An arginine followed closely by two leucines marks one helix of the binding site on this target, a DUF2110 family protein from the TACK group. Two more helices and some short loops complete the site. The binder is a nanobody of 118 residues. All structures here are computed, as is the direction of each change in binding, and no measurement has confirmed them.

Target sequence: MDDKLTDQEVRIIVSKCVRKDAAVLDEISEREKVILYADSLDDLRNLLSSSGVKIISEHPLVKGIVVSGEREKILRLILNDIVKEFDLVRSVRGVEHGGGERSC

Starting nanobody: QVQLVEYGGGSVQAGGYLRLSCVASGSNIRYYNVGWYRQAPGKERELVASIFGSIITRYADSVKGRFTISRDNAKNTVYLQMNSLKPEDTAVYYCAAKDVTSTEFTYWGQGTQVTVSS

Residues are numbered sequentially along each chain, not by an antibody scheme. In the starting model, the binder's CDR1 meets target Asp43, Asn46, Asn80 and Ile82. CDR2 lies against target Glu9, Ile12, Leu79 and Asp81, while CDR3 reaches target Leu47, Ser51, Lys73, Arg76 and Leu77. Each design is made from the running best, and every substitution is in the binder.

## Design 1: position 53

Our model estimates that arginine in place of Gly53 greatly diminishes binding. This CDR2 glycine only grazes target Asp81, and with arginine there is no reliable pose to inspect. Opposite charges might seem a good match, but the loop may lack room for a long side chain or depend on glycine's flexible backbone. The starting design remains the running best.

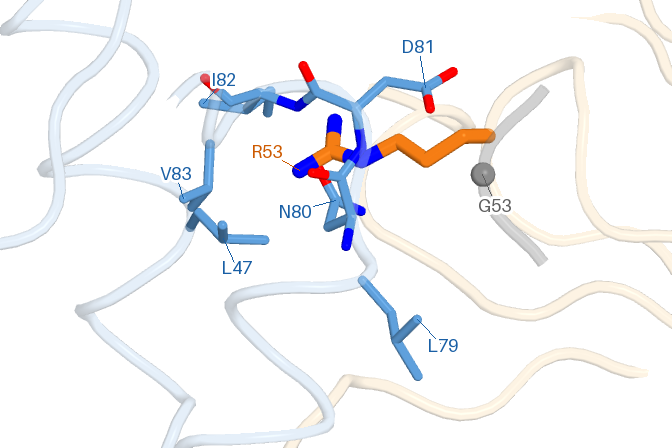
Arginine (orange) in place of Gly53 (gray), laid onto the earlier design's pose, near target Leu79, Asn80 and Asp81 (blue). In every panel, a dashed line is a polar contact in that particular model; the text goes by what most predictions agree on, which may be fewer bonds.

## Design 2: position 103

Here is the call for arginine in place of Thr103: predicted binding is up. The CDR3 threonine makes only glancing contact with target Arg76. Arginine reaches farther, packing against target Met1 and forming salt bridges with Asp3 and Glu72. A long, positive side chain probably suits this acidic edge of the site, and the substitution is carried forward.

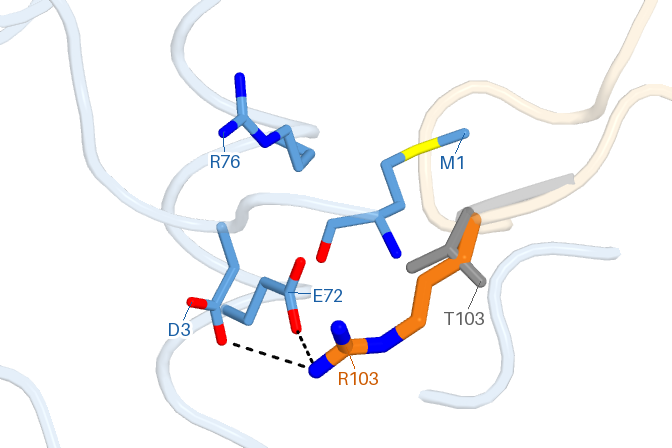
Arginine in place of Thr103, with target Met1, Asp3, Glu72 and Arg76.

## Design 3: positions 30 and 55

Lysine in place of Arg30, together with valine in place of Ile55, is predicted to bind better than the running best. In CDR1, lysine does what arginine did: it forms a salt bridge with target Asp43, makes a backbone hydrogen bond to Asn80 and packs on Ile82. In CDR2, Ile55 only brushes target Gln8 and Ile12, whereas valine makes a backbone hydrogen bond to Gln8. Both substitutions are kept, and since they arrive together, neither can take the credit alone.

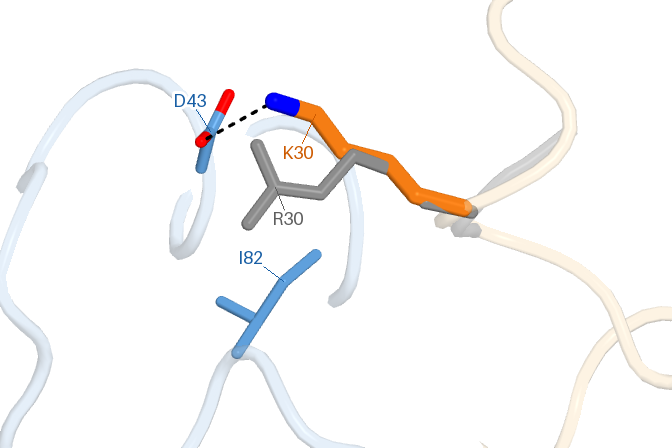
Lysine in place of Arg30, with target Asp43 and Ile82.

## Design 4: position 101

Serine in place of Thr101 is expected to weaken binding sharply. The CDR3 threonine hydrogen-bonds to the backbone of target Ser51 and packs against Ser51, Lys73 and Leu77. Serine keeps the hydrogen bond but, lacking a methyl group, loses Leu77. A backbone hydrogen bond to target Arg76 and packing of binder Val100 on the same residue do not compensate. The methyl probably completes a snug fit, so threonine stays.

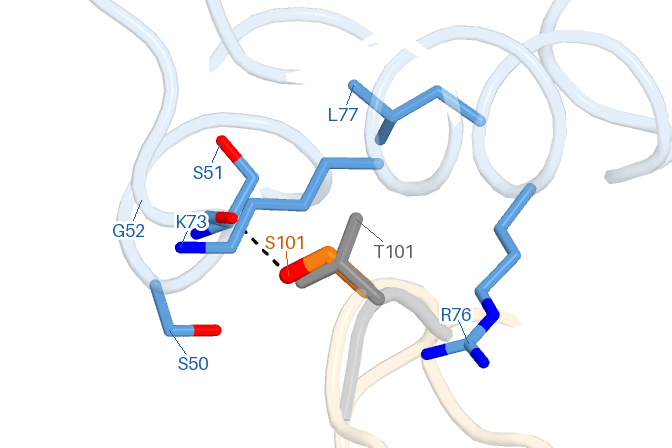
Serine in place of Thr101, with target Ser51, Lys73, Arg76 and Leu77.

## Design 5: position 56

Compared with the running best, the design with valine in place of Ile56 ranks lower for predicted binding. This CDR2 isoleucine rests on target Ile12 and Leu79, a hydrophobic pair. Valine, one carbon smaller, loses both and packs on Glu9 instead. It seems too short to cover the patch, and isoleucine is retained.

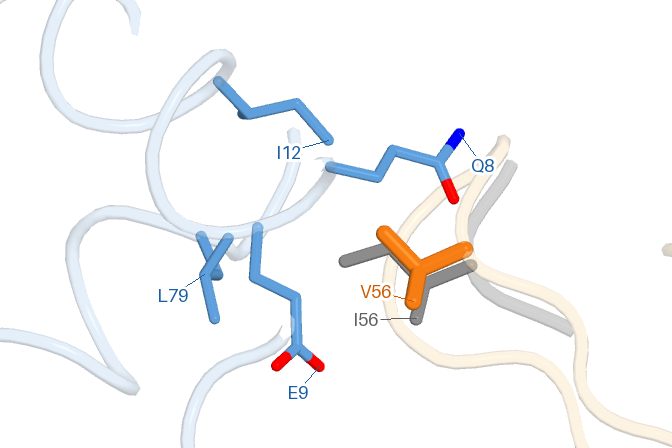
Valine in place of Ile56, with target Gln8, Glu9, Ile12 and Leu79.

## Design 6: position 53

With glutamate in place of Gly53, modelled binding deteriorates. Where glycine hardly meets the target, glutamate packs on Leu79 and brings a negative charge close to Asp81. Binder Ile56 also loses its contact with target Leu79. Repulsion may contribute, but positive arginine fares even worse here, so crowding is the better common explanation. Glycine stays.

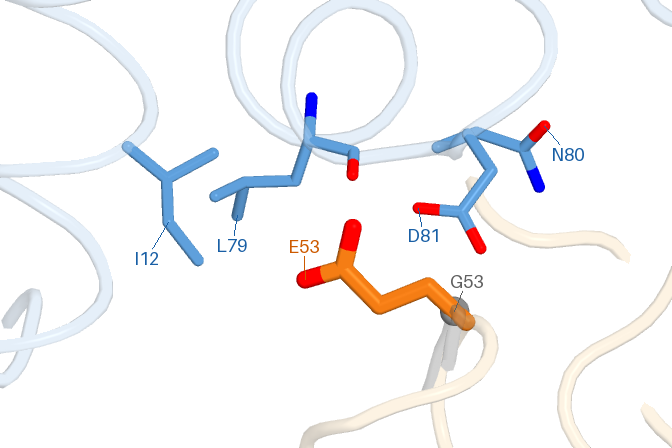
Glutamate in place of Gly53, with target Leu79, Asn80 and Asp81.

## Design 7: position 56

Our model estimates that leucine in place of Ile56 leaves binding about the same. Leucine keeps the packing on target Ile12 and Leu79 and adds Gln8 and Glu9, while binder Val55 loses its backbone hydrogen bond to Gln8. These changes may offset each other, with either isomer large enough to cover the hydrophobic pair. The running best keeps isoleucine.

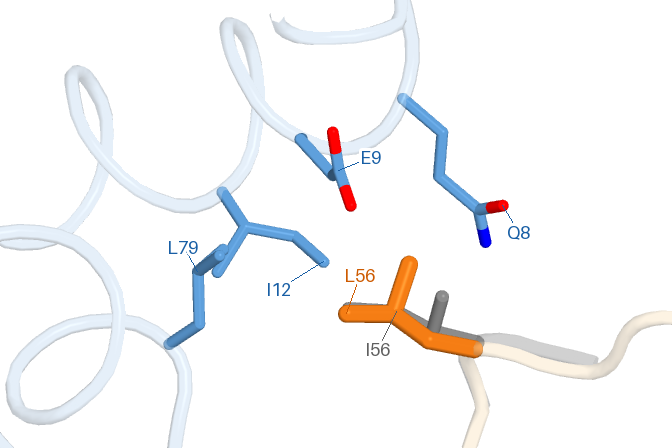
Leucine in place of Ile56, with target Gln8, Glu9, Ile12 and Leu79.

## Design 8: position 101

For proline in place of Thr101, the call is that predicted binding is far down. Threonine's contacts with target Ser51, Lys73 and Leu77 give way to a model with no dependable pose. Proline has no hydroxyl to offer the Ser51 backbone, and its ring restricts the shape of the loop. Either could matter, and the substitution is dropped.

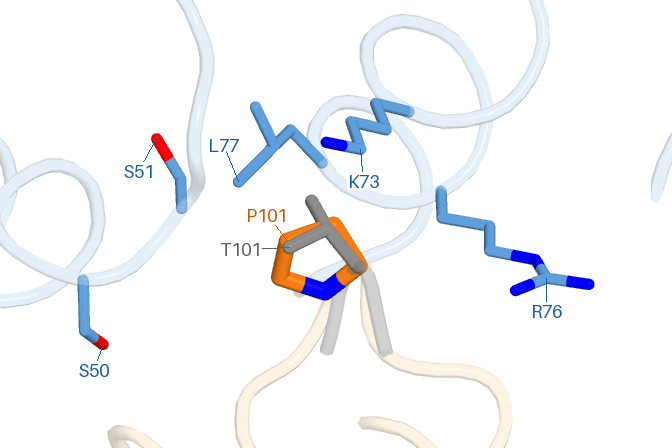
Proline in place of Thr101, with target Ser51, Lys73, Arg76 and Leu77.

## Design 9: positions 31 and 101

Glycine in place of Tyr31, combined with valine in place of Thr101, puts predicted binding far below the running best. The CDR1 tyrosine hydrogen-bonds to target Asp43 and Asn46 and packs against both, as well as Leu47 and Ile82. Glycine removes that whole side chain, while valine mimics threonine's shape without the hydroxyl that bonds to target Ser51. No trustworthy pose results, and the loss cannot be assigned to either substitution alone. Neither is kept.

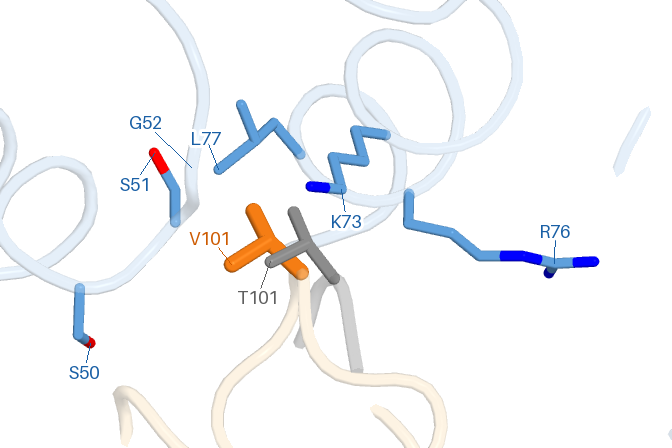
Valine in place of Thr101, laid onto the earlier design's pose, with target Ser51, Lys73, Arg76 and Leu77.

## Design 10: position 101

Leucine in place of Thr101 is expected to weaken binding severely. Again the model finds no convincing pose. Leucine could in principle pack against target Leu77, but it is bulkier and cannot reproduce the side-chain hydrogen bond to Ser51. Taken with the serine and proline designs, this suggests that the position needs a small side chain with both a hydroxyl and a methyl. Threonine remains.

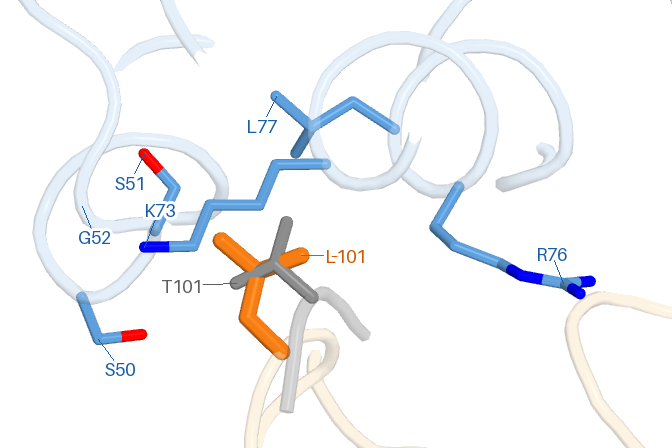
Leucine in place of Thr101, with target Ser51, Lys73, Arg76 and Leu77.

## Design 11: position 53

Set against the running best, the design with isoleucine in place of Gly53 ranks lower for computed binding. Isoleucine packs on target Asn80 and Asp81, which glycine scarcely reaches. However, binder Lys30 loses its backbone hydrogen bond to Asn80, and binder Ser54 loses a hydrogen bond to Asp81. Positive, negative and hydrophobic side chains have all done worse here, probably because added bulk displaces neighbouring contacts. Glycine is kept.

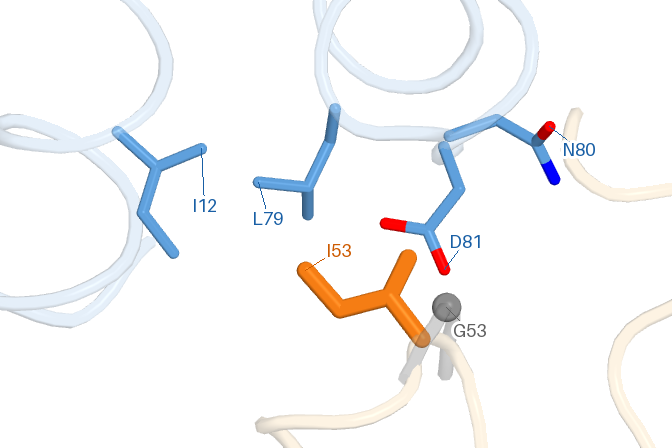
Isoleucine in place of Gly53, with target Leu79, Asn80 and Asp81.

## Design 12: position 99

With tyrosine in place of Asp99, predicted binding falls. The CDR3 aspartate makes a hydrogen bond to target Ser50. Tyrosine instead bonds to the backbone of target Asn46 and Leu47 and packs on Ser50 and Ser51, and binder Ser102 gains a backbone hydrogen bond to target Arg76.

In exchange, binder Tyr31 loses its hydrogen bond and packing with target Asp43, and binder Val100 loses target Leu77. The large ring appears to make its own contacts at the expense of more useful ones, so aspartate stays.

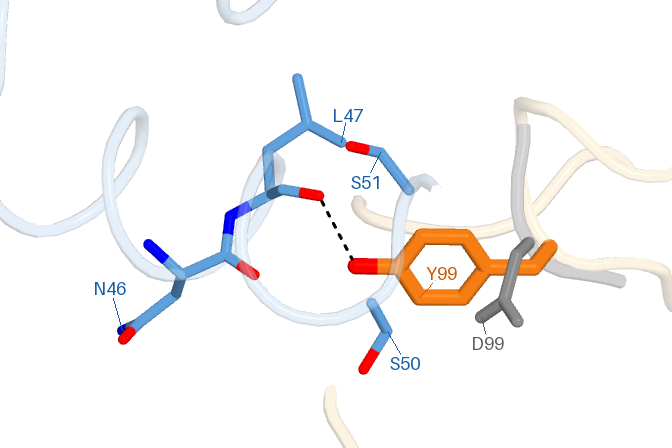
Tyrosine in place of Asp99, with target Asn46, Leu47, Ser50 and Ser51.

## Design 13: position 52

Our model estimates that isoleucine in place of Phe52 boosts binding. The CDR2 phenylalanine has no consistent contact with the target, whereas isoleucine packs on Leu79, which binder Ile56 also covers. A compact, branched side chain seems to fit against this leucine better than a flat ring does. This design becomes the running best.

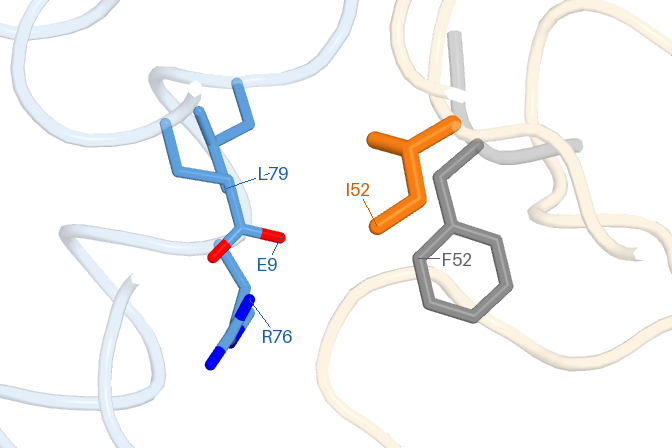
Isoleucine in place of Phe52, with target Glu9, Arg76 and Leu79.

## Design 14: position 56

The call for tryptophan in place of Ile56 is a steep drop in predicted binding. In the running best, isoleucine packs on target Glu9, Ile12 and Leu79. Tryptophan touches Gln8 and Ile12 but gives up the other two. Binder Val55 also loses its backbone hydrogen bond to Gln8, and binder Lys98 comes near the like-charged target Arg76. The ring is probably too large to fit without shifting the binder, and it is not adopted.

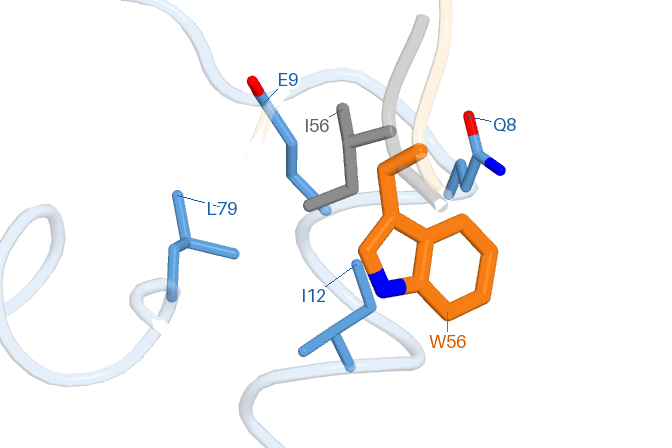
Tryptophan in place of Ile56, with target Gln8, Glu9, Ile12 and Leu79.

## Design 15: position 56

Glycine in place of Ile56 puts modelled binding below the running best. Isoleucine's packing disappears, leaving only faint contact with target Gln8 and Ile12. Elsewhere, the binder's own Leu47 and Arg58 pack on target Met1, and Arg58 hydrogen-bonds to the backbone of target Lys4. These gains apparently cannot replace a covered hydrophobic patch. Isoleucine stays, matched only by leucine, the one substitute that also reaches both target Ile12 and Leu79.

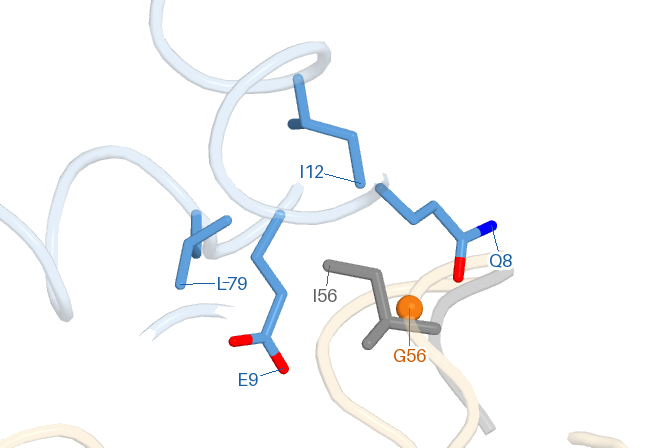
Glycine in place of Ile56, with target Gln8, Glu9, Ile12 and Leu79.

## Design 16: position 105

Tyrosine in place of Phe105 is expected to leave binding much as it is. Neither ring makes lasting contact with the target from this CDR3 position, so the added hydroxyl has no partner there. Binder Ile52 loses its packing on target Leu79, and the contacts do not explain why this carries no evident cost. Phenylalanine is retained.

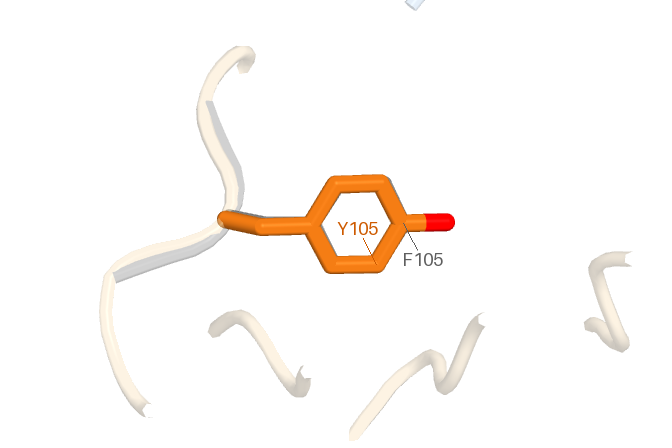
Tyrosine in place of Phe105, with no target residue close enough to be drawn.

## Design 17: positions 34 and 98

Compared with the running best, the design with alanine in place of Val34 and arginine in place of Lys98 ranks about equally for predicted binding. Neither position, in CDR1 and CDR3 respectively, holds a steady contact with the target before or after. Binder Ser102 gains a backbone hydrogen bond to target Arg76, while binder Arg103 moves close to that same positive residue. These small shifts may cancel, and neither substitution is carried forward.

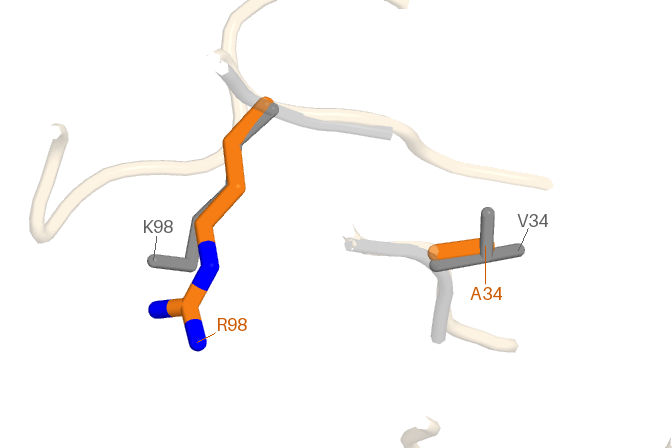
Arginine in place of Lys98 and alanine in place of Val34, with no target residue close enough to be drawn.

## The overall best

Design 13 is the best overall, with a confidently modelled interface and predicted binding far better than at the start. It carries lysine in place of Arg30, isoleucine in place of Phe52, valine in place of Ile55 and arginine in place of Thr103.

Final nanobody: QVQLVEYGGGSVQAGGYLRLSCVASGSNIKYYNVGWYRQAPGKERELVASIIGSVITRYADSVKGRFTISRDNAKNTVYLQMNSLKPEDTAVYYCAAKDVTSREFTYWGQGTQVTVSS

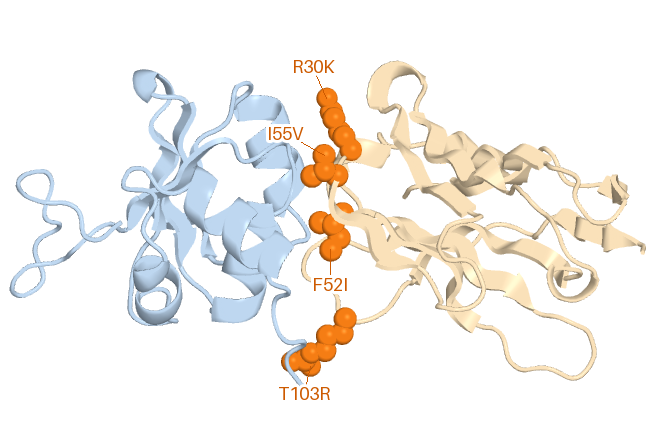
The whole final complex, with the target pale blue, the binder pale orange and the side chains that differ from the start as orange spheres.

## What this target wants

In CDR3, the predictions favor threonine at binder position 101, bonded to the backbone of target Ser51 and packed against Lys73 and Leu77. Beside it, Val100 covers target Leu47, Leu77 and Asn80, and Asp99 bonds to Ser50. Arginine is favored at 103, although only its packing on target Met1 persists in the final model, so its salt bridges are less certain.

In CDR2, the predictions favor medium-sized aliphatic side chains: isoleucine or leucine at binder position 56 over target Ile12 and Leu79, and isoleucine at 52. Gly53 appears to leave room for Ser54 to bond to target Asp81, and the backbone of Val55 bonds to target Gln8. In CDR1, a positive residue at 30 pairs with target Asp43, and Tyr31 bonds to Asp43 and Asn46, though neither role is tested in isolation.

The predictions argue against replacing binder Thr101, adding a side chain at 53, going smaller or much larger at 56, and putting a bulky ring at 99. The substitutions tried at 34, 98 and 105 offer no computed gain. New contacts seem to help most when they leave the existing ones in place.